# Side-chain requirements of a minibinder against a TIGR03067 domain-containing protein

The target was a TIGR03067 domain-containing protein from Planctomycetia.

Target sequence: MLRSLFVTACAICVLTTTEAADTKKVDDETKAMNGTWELVSAELGGMKLPDEVVKSLTLVMKDGKYTLKSPGPDDTGTVKIDPTKKPKELDVTGLEGPNKGKSFPAIYELDGDSLKVCYDLDGKKRPTEFKSTADTKQFFATYKRKKG

Starting binder sequence: SEFEVLPVLLGSFNELLYFLRLFKEKLEEAFPDERKRYEVEDEKTLAIRFDDHTIRFVFDGAGPIEIEIKGEDAEKVREIVEEAVEEVREARQ

A model of the two together, with the target as the first chain:
């Protein structure tokens, strides 16, 4: 009893325009991030912040530009993402206000109306997990999209 | 049962984060053998506890942070707060 092994060589020619596909993925995710985001929780170096502090912050995102609104001067700048990385990467650059001239490597996860971001506030080492540690350099924030 | 109370006014959320980082670093340096517990005590309050010490940071929107300090070395903790505030103010430039 002979069994013929049919190897159907379906040569799936992946015509790789990976640069174009990556650019579209970045653009689509950047647009998906647009909106007004309310801070739900924050922690710094393993210290959770009380709701009184948390409720005072609103993050506005528009096409890779951020505005963080709080009591005091607005913090504005740019956000650049790389959704092809695991975790997805985010780079913050301050242009006006308290973070002018500073850059922070971060990771993010966007899930519909939920956004979480973990930053290195020293601007030196990208976080690998969505938490702050006893290292006082990490700031982990979670946001919910403001409806209406 | 008696707290020393210090009002601290900071100019921004960034200054608050910097102050908290400085305070934590200075507290660890000053009491290196003591395990510190950092807990949200209520909607306005971050509490730090170690040994017989309790430090409360009581937040009130845009107003000053009310810092309450109790413990055997409360004066040393007060000096740490004041030093951290001064460093935040020096960094405003």
């Amino acid at each position: 009893m002979l069994r013929s092994l049919f190897v159907t060589a379906c040569a799936i020619c992946v015509l790789t325009t990976t640069e174009a596909a990556d650019t579209k993925k970045v653009d689509d995710e950047t647009k998906a991030m647009n909106g007004t985001w309310e801070l739900v929780s924050a922690e710094l170096g393993g210290m959770k912040l009380p709701d009184e502090v948390v409720k005072s912050l609103t993050l506005v995102m528009k096409d890779g530009k951020y505005t963080l609104k709080s009591p005091g001067p607005d913090d504005t700048g740019t956000v650049k993402i790389d959704p092809t990385k695991k975790p997805k990467e985010l780079d913050v650059t301050g242009l006006e206000g308290p973070n002018k001239g500073k850059s922070f490597p971060a990771i993010y996860e966007l899930d519909g109306d939920s956004l979480k971001v973990c930053y290195d506030l020293d601007g030196k080492k990208r976080p690998t997990e969505f938490k702050s540690t006893a290292d006082t350099k990490q700031f982990f924030a979670t946001y919910k999209r403001k409806k209406g | 049962s008696e707290f020393e109370v210090l009002p601290v006014l900071l100019g921004s959320f960034n200054e608050l984060l910097y102050f908290l980082r400085l305070f934590k670093e200075k507290l660890e340096e000053a009491f290196p053998d003591e395990r510190k517990r950092y807990e949200v005590e209520d909607e306005k309050t971050l509490a730090i506890r170690f040994d017989d010490h309790t430090i409360r940071f009581v937040f009130d929107g845009a107003g000053p942070i009310e810092i309450e300090i109790k413990g055997e070395d409360a004066e040393k903790v007060r000096e740490i707060v004041e030093e951290a505030v001064e460093e935040v103010r020096e960094a405003r430039q």

None of these binders was made or assayed; structures and outcomes alike are computed predictions.

## The first helix and the contact loops

Round 1 changed the binder's Leu17 to Pro, Arg21 to Glu, Glu43 to Asp and Phe59 to Leu. In the first helix, Leu17 had touched target Leu44 and Phe139, and Arg21 had paired with target Asp122; the loop residues Glu43 and Phe59 had met the target's Pro50–Val53 stretch. Predicted affinity fell far below that of the starting design, which remained the reference, the best design so far. No reliable binding geometry emerged. Proline may have distorted the helix, and Glu21 may have repelled Asp122.

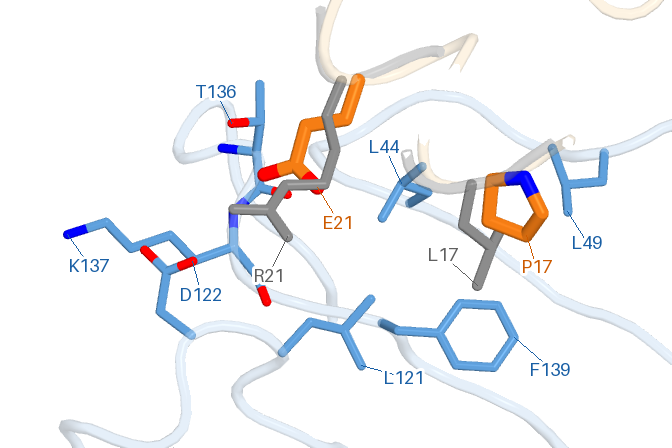
Leu17 to Pro and Arg21 to Glu overlaid on the reference pose, with old side chains gray, new ones orange, and target residues including Leu44, Asp122 and Phe139 blue. Only one of the repeated predictions is pictured each time, with dashes for its possible hydrogen bonds; a bond that most other predictions lack is treated as absent in the text.

Round 2 changed Phe13 to Val and Lys44 to Val. Phe13 had sat among target Leu49, Val53, Leu57 and Phe139, and Lys44 against target Glu52. The variant came out far behind in the prediction and could not be placed with confidence. Valine was probably too short for this hydrophobic patch, although losing Lys44 may also have mattered.

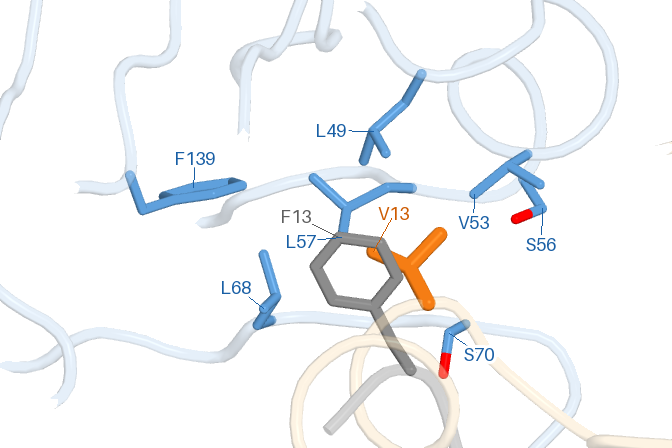
Phe13 to Val among target Leu49, Val53, Leu57 and Phe139.

Round 3 changed two loop residues, Ser12 to Arg and Asp60 to Arg. Ser12 had grazed target Pro71, Pro73 and Pro98, while Asp60 had lain near the similarly charged target Glu52. Predicted affinity rose, and this design became the reference. Arg12 formed a salt bridge with target Glu96, hydrogen-bonded to the Asp74 backbone and rested against Pro73; Arg60 only brushed Glu52. Both edits plausibly suited the acidic surface, one adding attraction and the other removing repulsion.

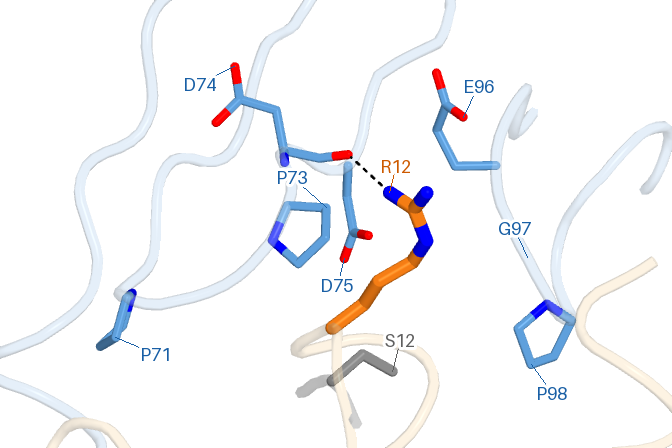
Ser12 to Arg beside target Pro73, Asp74 and Glu96.

Round 4 changed Glu43 to Phe and, in the second helix, Arg92 to Leu. Glu43 had made backbone hydrogen bonds with target Asp51 and Glu52, and Arg92 had skimmed target Gly97. The pair was expected to hurt and was dropped. Yet Phe43 kept those bonds, and Leu92 settled against target Gly97 and Pro98. Binder Lys24 lost its bond to target Gly45, but the contacts offered no clear explanation.

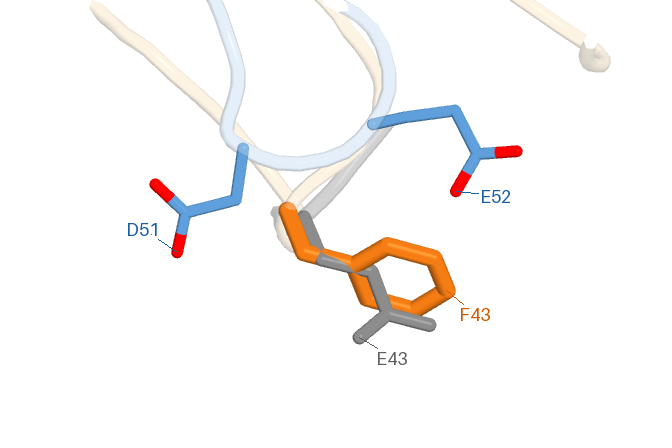
Glu43 to Phe beside target Asp51 and Glu52.

Round 5 combined Arg12 to Lys, Asn14 to Asp, Leu17 to Ile and Glu43 to Val. The old residues had engaged, respectively, target Glu96, Asp75, Phe139 and the backbone of Asp51 and Glu52. Predicted affinity was much lower, with no dependable model of the complex. Placing Asp14 beside the acidic Asp75 was one plausible cause.

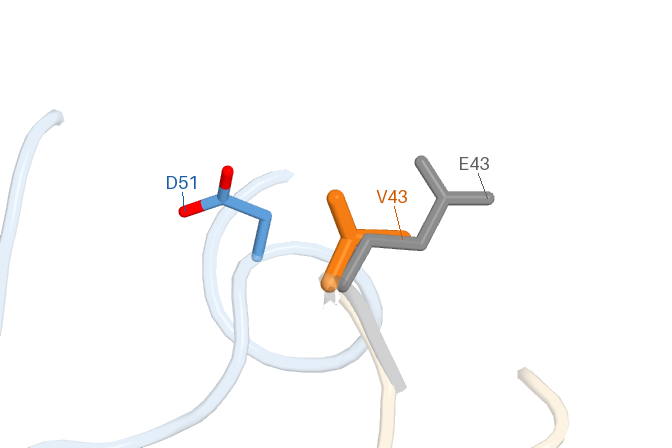
Glu43 to Val overlaid on the reference pose near target Asp51.

## The hydrophobic patch and its rim

Round 6 changed Phe13 to Leu, Tyr18 to Leu, Ala62 to Val and Arg92 to His. Phe13 had occupied the hydrophobic patch, Tyr18 had touched target Pro98, and Ala62 and Arg92 had grazed target Pro71 and Gly97, respectively. Predicted affinity was essentially unchanged, so the reference stood. Leu13 kept target Leu57, Leu68 and Phe139 but lost Leu49 and Val53. Val62 now reached Val53, perhaps compensating for the smaller side chain.

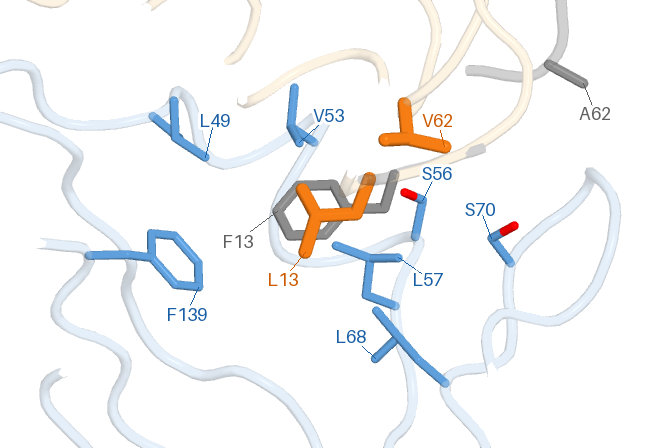
Phe13 to Leu and Ala62 to Val near target Val53, Leu57, Leu68 and Phe139.

Round 7 changed Arg12 to Ala, Leu16 to Pro, Phe59 to Met and Arg60 to Lys. Arg12 had paired with target Glu96 and Phe59 had covered target Pro50, Glu52 and Val53, a stretch that Leu16 and Arg60 only brushed. The set was predicted to destabilize the complex severely, and no trustworthy pose remained. Alanine cannot form a salt bridge, and proline lacks the amide hydrogen used in helical bonding, so either could have contributed.

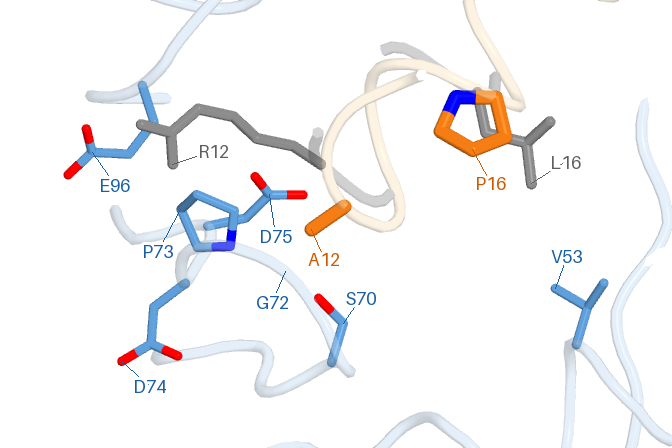
Arg12 to Ala and Leu16 to Pro overlaid on the reference pose near target Val53, Pro73 and Glu96.

Round 8 changed Arg21 to Ala and Gln93 to Leu. Arg21 had touched target Leu44 and Leu121 near the positive Lys137, whereas Gln93 had no lasting contact. The variant came out level in the prediction and was not kept. Ala21 lay against Lys137, and binder Leu17 and Tyr18 picked up Leu121. These contacts, with relief of charge repulsion, may have offset the loss of the arginine.

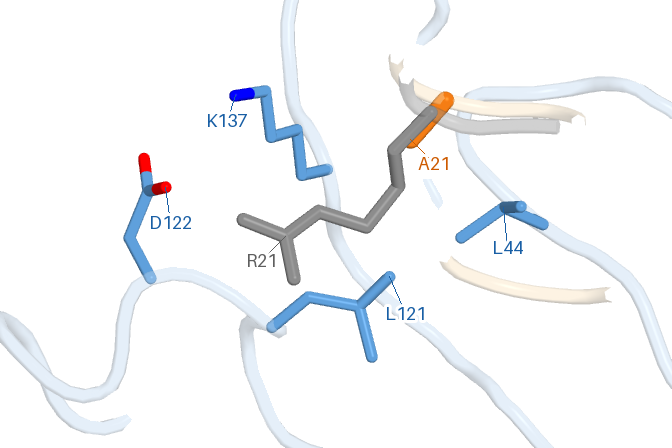
Arg21 to Ala near target Leu44, Leu121 and Lys137.

Round 9 changed Gly11 to Ala, Phe13 to Leu, Leu20 to Met and Arg92 to Gln. Apart from Phe13 in its patch, the old residues had touched the target lightly: Gly11 at Gly72 and Pro73, Leu20 at Leu44, Met47 and Leu49, and Arg92 at Gly97. Predicted affinity fell steeply. Although the other three positions made firmer contact, Leu13 retained only target Leu57 and Leu68. Since round 6 had tolerated leucine, context probably mattered, perhaps the absence of Val62 or the loss of a flexible loop glycine.

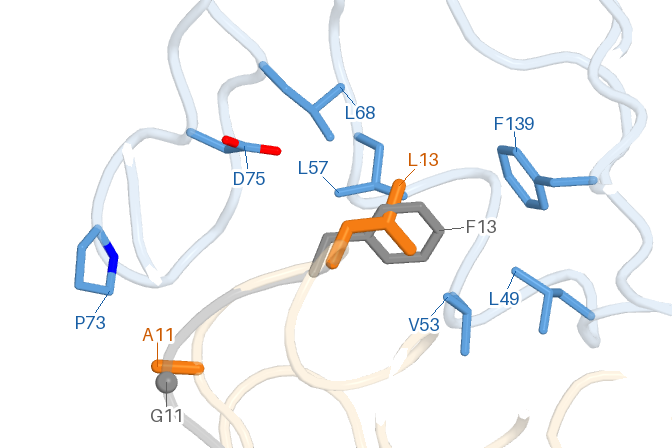
Phe13 to Leu and Gly11 to Ala near target Leu57, Leu68, Pro73 and Phe139.

## The flank around target Met47

Round 10 changed Lys24 to Gly, Glu25 to Lys, Phe59 to Val and Arg60 to Lys. Lys24 had touched target Met47 and bonded to the Gly45 and Ala134 backbones, Glu25 had skimmed target Lys137, and Phe59 and Arg60 had lain by target Glu52. This design came out far behind in the prediction, its placement unresolved. Glycine may have loosened the helix while removing hydrogen bonds, Lys25 may have repelled Lys137, and Val59 offered less packing surface.

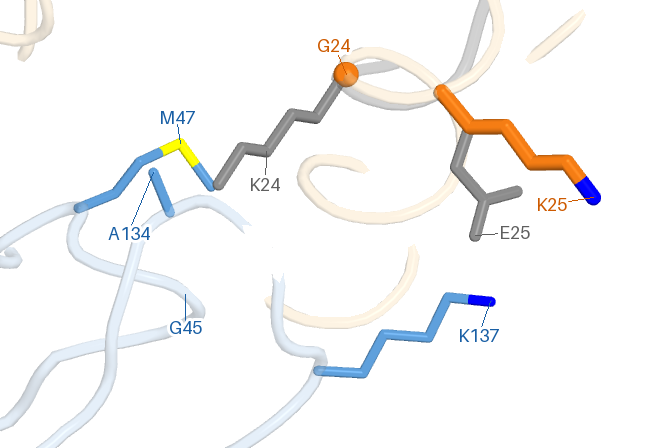
Lys24 to Gly and Glu25 to Lys overlaid on the reference pose near target Gly45, Met47, Ala134 and Lys137.

Round 11 changed Glu15 to Gln in the first helix and Tyr38 to Gln in the second strand, positions that had contacted target Pro98 and Met47, respectively. Predicted affinity was lower. Both glutamines kept those partners, but binder Arg21 lost its packing with target Leu44 and Leu121, and Lys24 its bond to target Ala134. An aromatic ring probably suited methionine better than a polar amide did, though the edits were not separated.

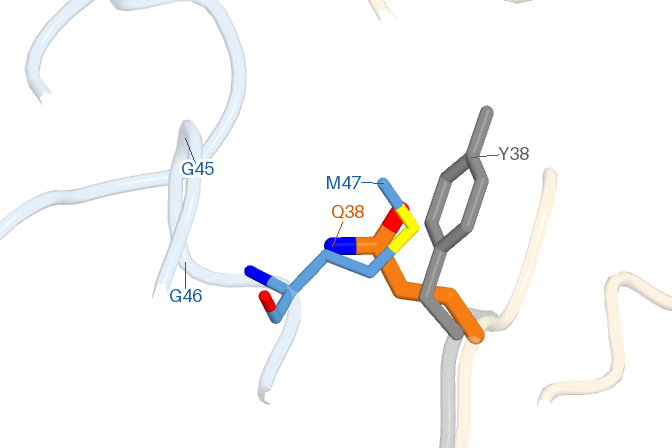
Tyr38 to Gln beside target Gly45, Gly46 and Met47.

## Along the binding face of the first helix

Round 12 changed Asn14 to Ser, Arg21 to Leu, Lys24 to Arg and Lys70 to Arg. Asn14 had bonded to target Asp75 and the Glu96 backbone, Arg21 had lain by target Leu44, Leu121 and Lys137, and Lys24 had bridged target Gly45 and Ala134; Lys70 had no persistent partner. The edits were predicted to stabilize the complex, and all four entered the new reference.

Ser14 preserved the bonds to Asp75, which now also bonded to the backbone of binder Phe13. Leu21 contacted Leu44 and Lys137, while Arg24 bonded to the target backbone at Gly45 and Thr136. The small serine may have let the helix sit closer, and leucine may have provided packing without repulsion, but no edit could be credited alone.

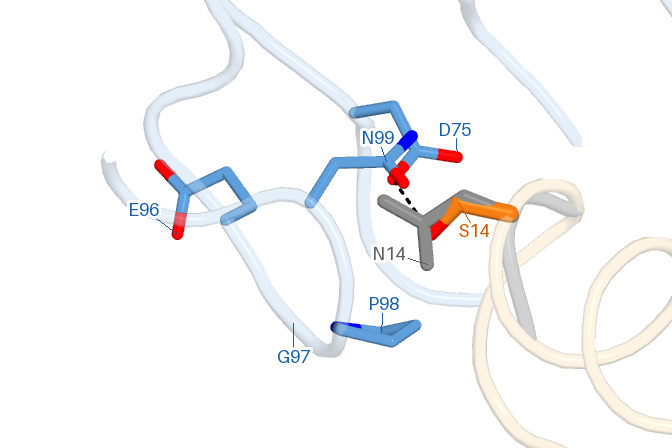
Asn14 to Ser near target Asp75, Glu96 and Pro98.

Round 13 changed Leu17 to Gln and Pro64 to Arg. Leu17 had rested on target Leu44 and Phe139, while Pro64 had made no stable contact. Predicted affinity held steady, and the reference was retained. Gln17 kept Leu44, exchanged Phe139 for target Leu121 and hydrogen-bonded to target Tyr119, possibly an even trade. Arg64 found no partner.

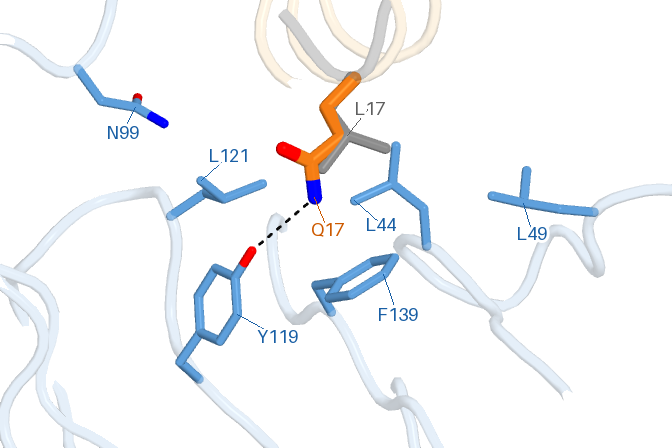
Leu17 to Gln near target Leu44, Tyr119, Leu121 and Phe139.

Round 14 paired Leu17 to Gln with Tyr18 to Met, replacing residues that had touched target Leu44 and Phe139, and target Pro98, respectively. The pair was expected neither to help nor to hurt and was not adopted. Gln17 met target Leu44 and Leu121, this time without the Tyr119 bond, and Met18 kept Pro98. Like round 6, this suggested that the proline needed no aromatic partner.

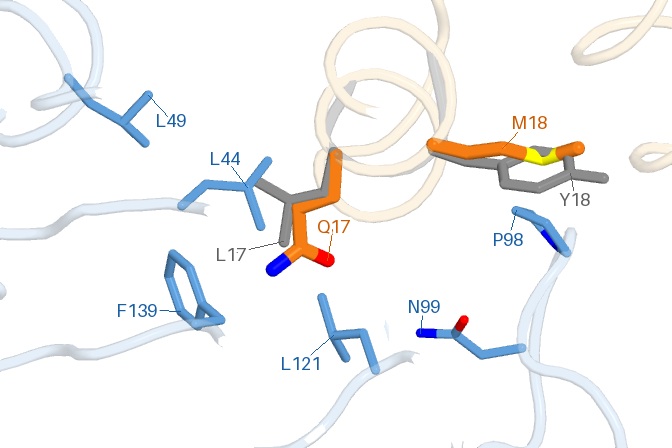
Leu17 to Gln and Tyr18 to Met near target Leu44, Pro98 and Leu121.

Round 15 changed Glu28 to Lys and Ala62 to Val. Glu28 had lacked a regular partner, and Ala62 had grazed target Pro71. Predicted affinity stayed about the same, leaving the reference in place. Val62 still only grazed Pro71. Lys28 formed a salt bridge with target Asp135, but binder Arg24 lost its bond to target Gly45, which may have cancelled any gain.

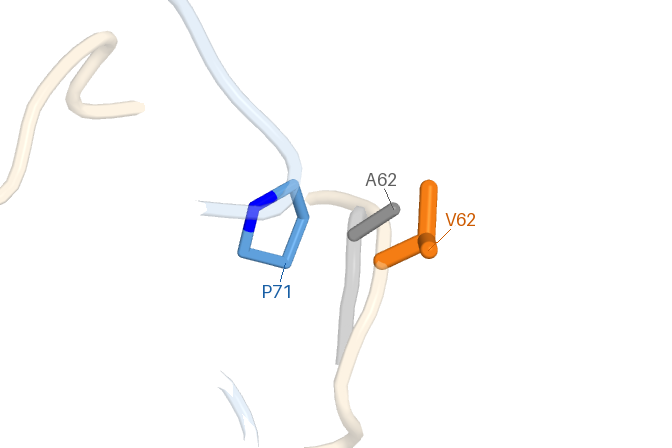
Ala62 to Val beside target Pro71.

Round 16 changed Arg12 to Phe, Leu17 to Arg, Leu21 to Phe and Ala62 to Val. Arg12 had bonded to target Asp74 and Glu96, both leucines had touched target Leu44, and Ala62 had skimmed target Pro71. The variant came out behind in the prediction. Arg17 and Phe21 retained their predecessors' partners, and Phe12 lay against target Pro73 and Pro98. However, the salt bridge to Glu96 disappeared, as did the backbone bonds from binder Phe13 and Ser14 to target Asp75. Nonpolar packing apparently did not replace this polar network.

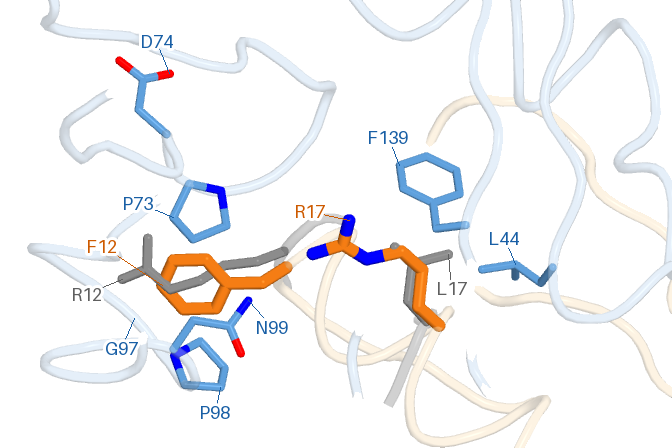
Arg12 to Phe and Leu17 to Arg near target Leu44, Pro73, Pro98 and Phe139.

## The interface as a whole

The best design in the predictions was that of round 12. It carried Ser12 to Arg and Asp60 to Arg from round 3, together with Asn14 to Ser, Arg21 to Leu, Lys24 to Arg and Lys70 to Arg.

Final binder sequence: SEFEVLPVLLGRFSELLYFLLLFREKLEEAFPDERKRYEVEDEKTLAIRFDDHTIRFVFRGAGPIEIEIRGEDAEKVREIVEEAVEEVREARQ

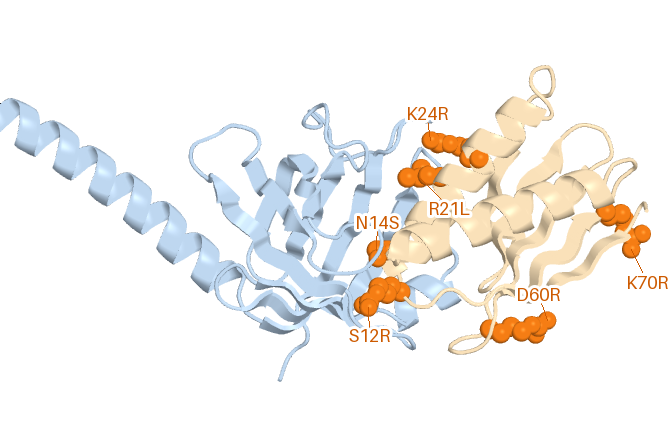
The final complex, with the target pale blue, the binder pale orange and side chains that differ from the start as orange spheres.

Although grouped edits left individual preferences uncertain, the predictions favored a hydrophobic center with polar anchors at both ends of the binder's first helix. Phe13 covered the target's hydrophobic patch most fully, with Leu17 and Leu21 alongside on target Leu44. At one end, the favored residues were Arg12, facing target Glu96, and a small hydrogen-bond donor, Ser14, facing target Asp75; at the other, Arg24 reached the target backbone. Beyond the helix, the best design retained aromatic Tyr38 and Phe59 against target Met47 and Pro50, respectively, and the backbone bonds of Glu43.

Binder positions 18 and 62 appeared permissive, and position 17 accepted glutamine. The predictions disfavored combinations that put proline or glycine in the first helix, shrank Phe13 or Phe59 to valine, removed Arg12, or placed like charges across the interface.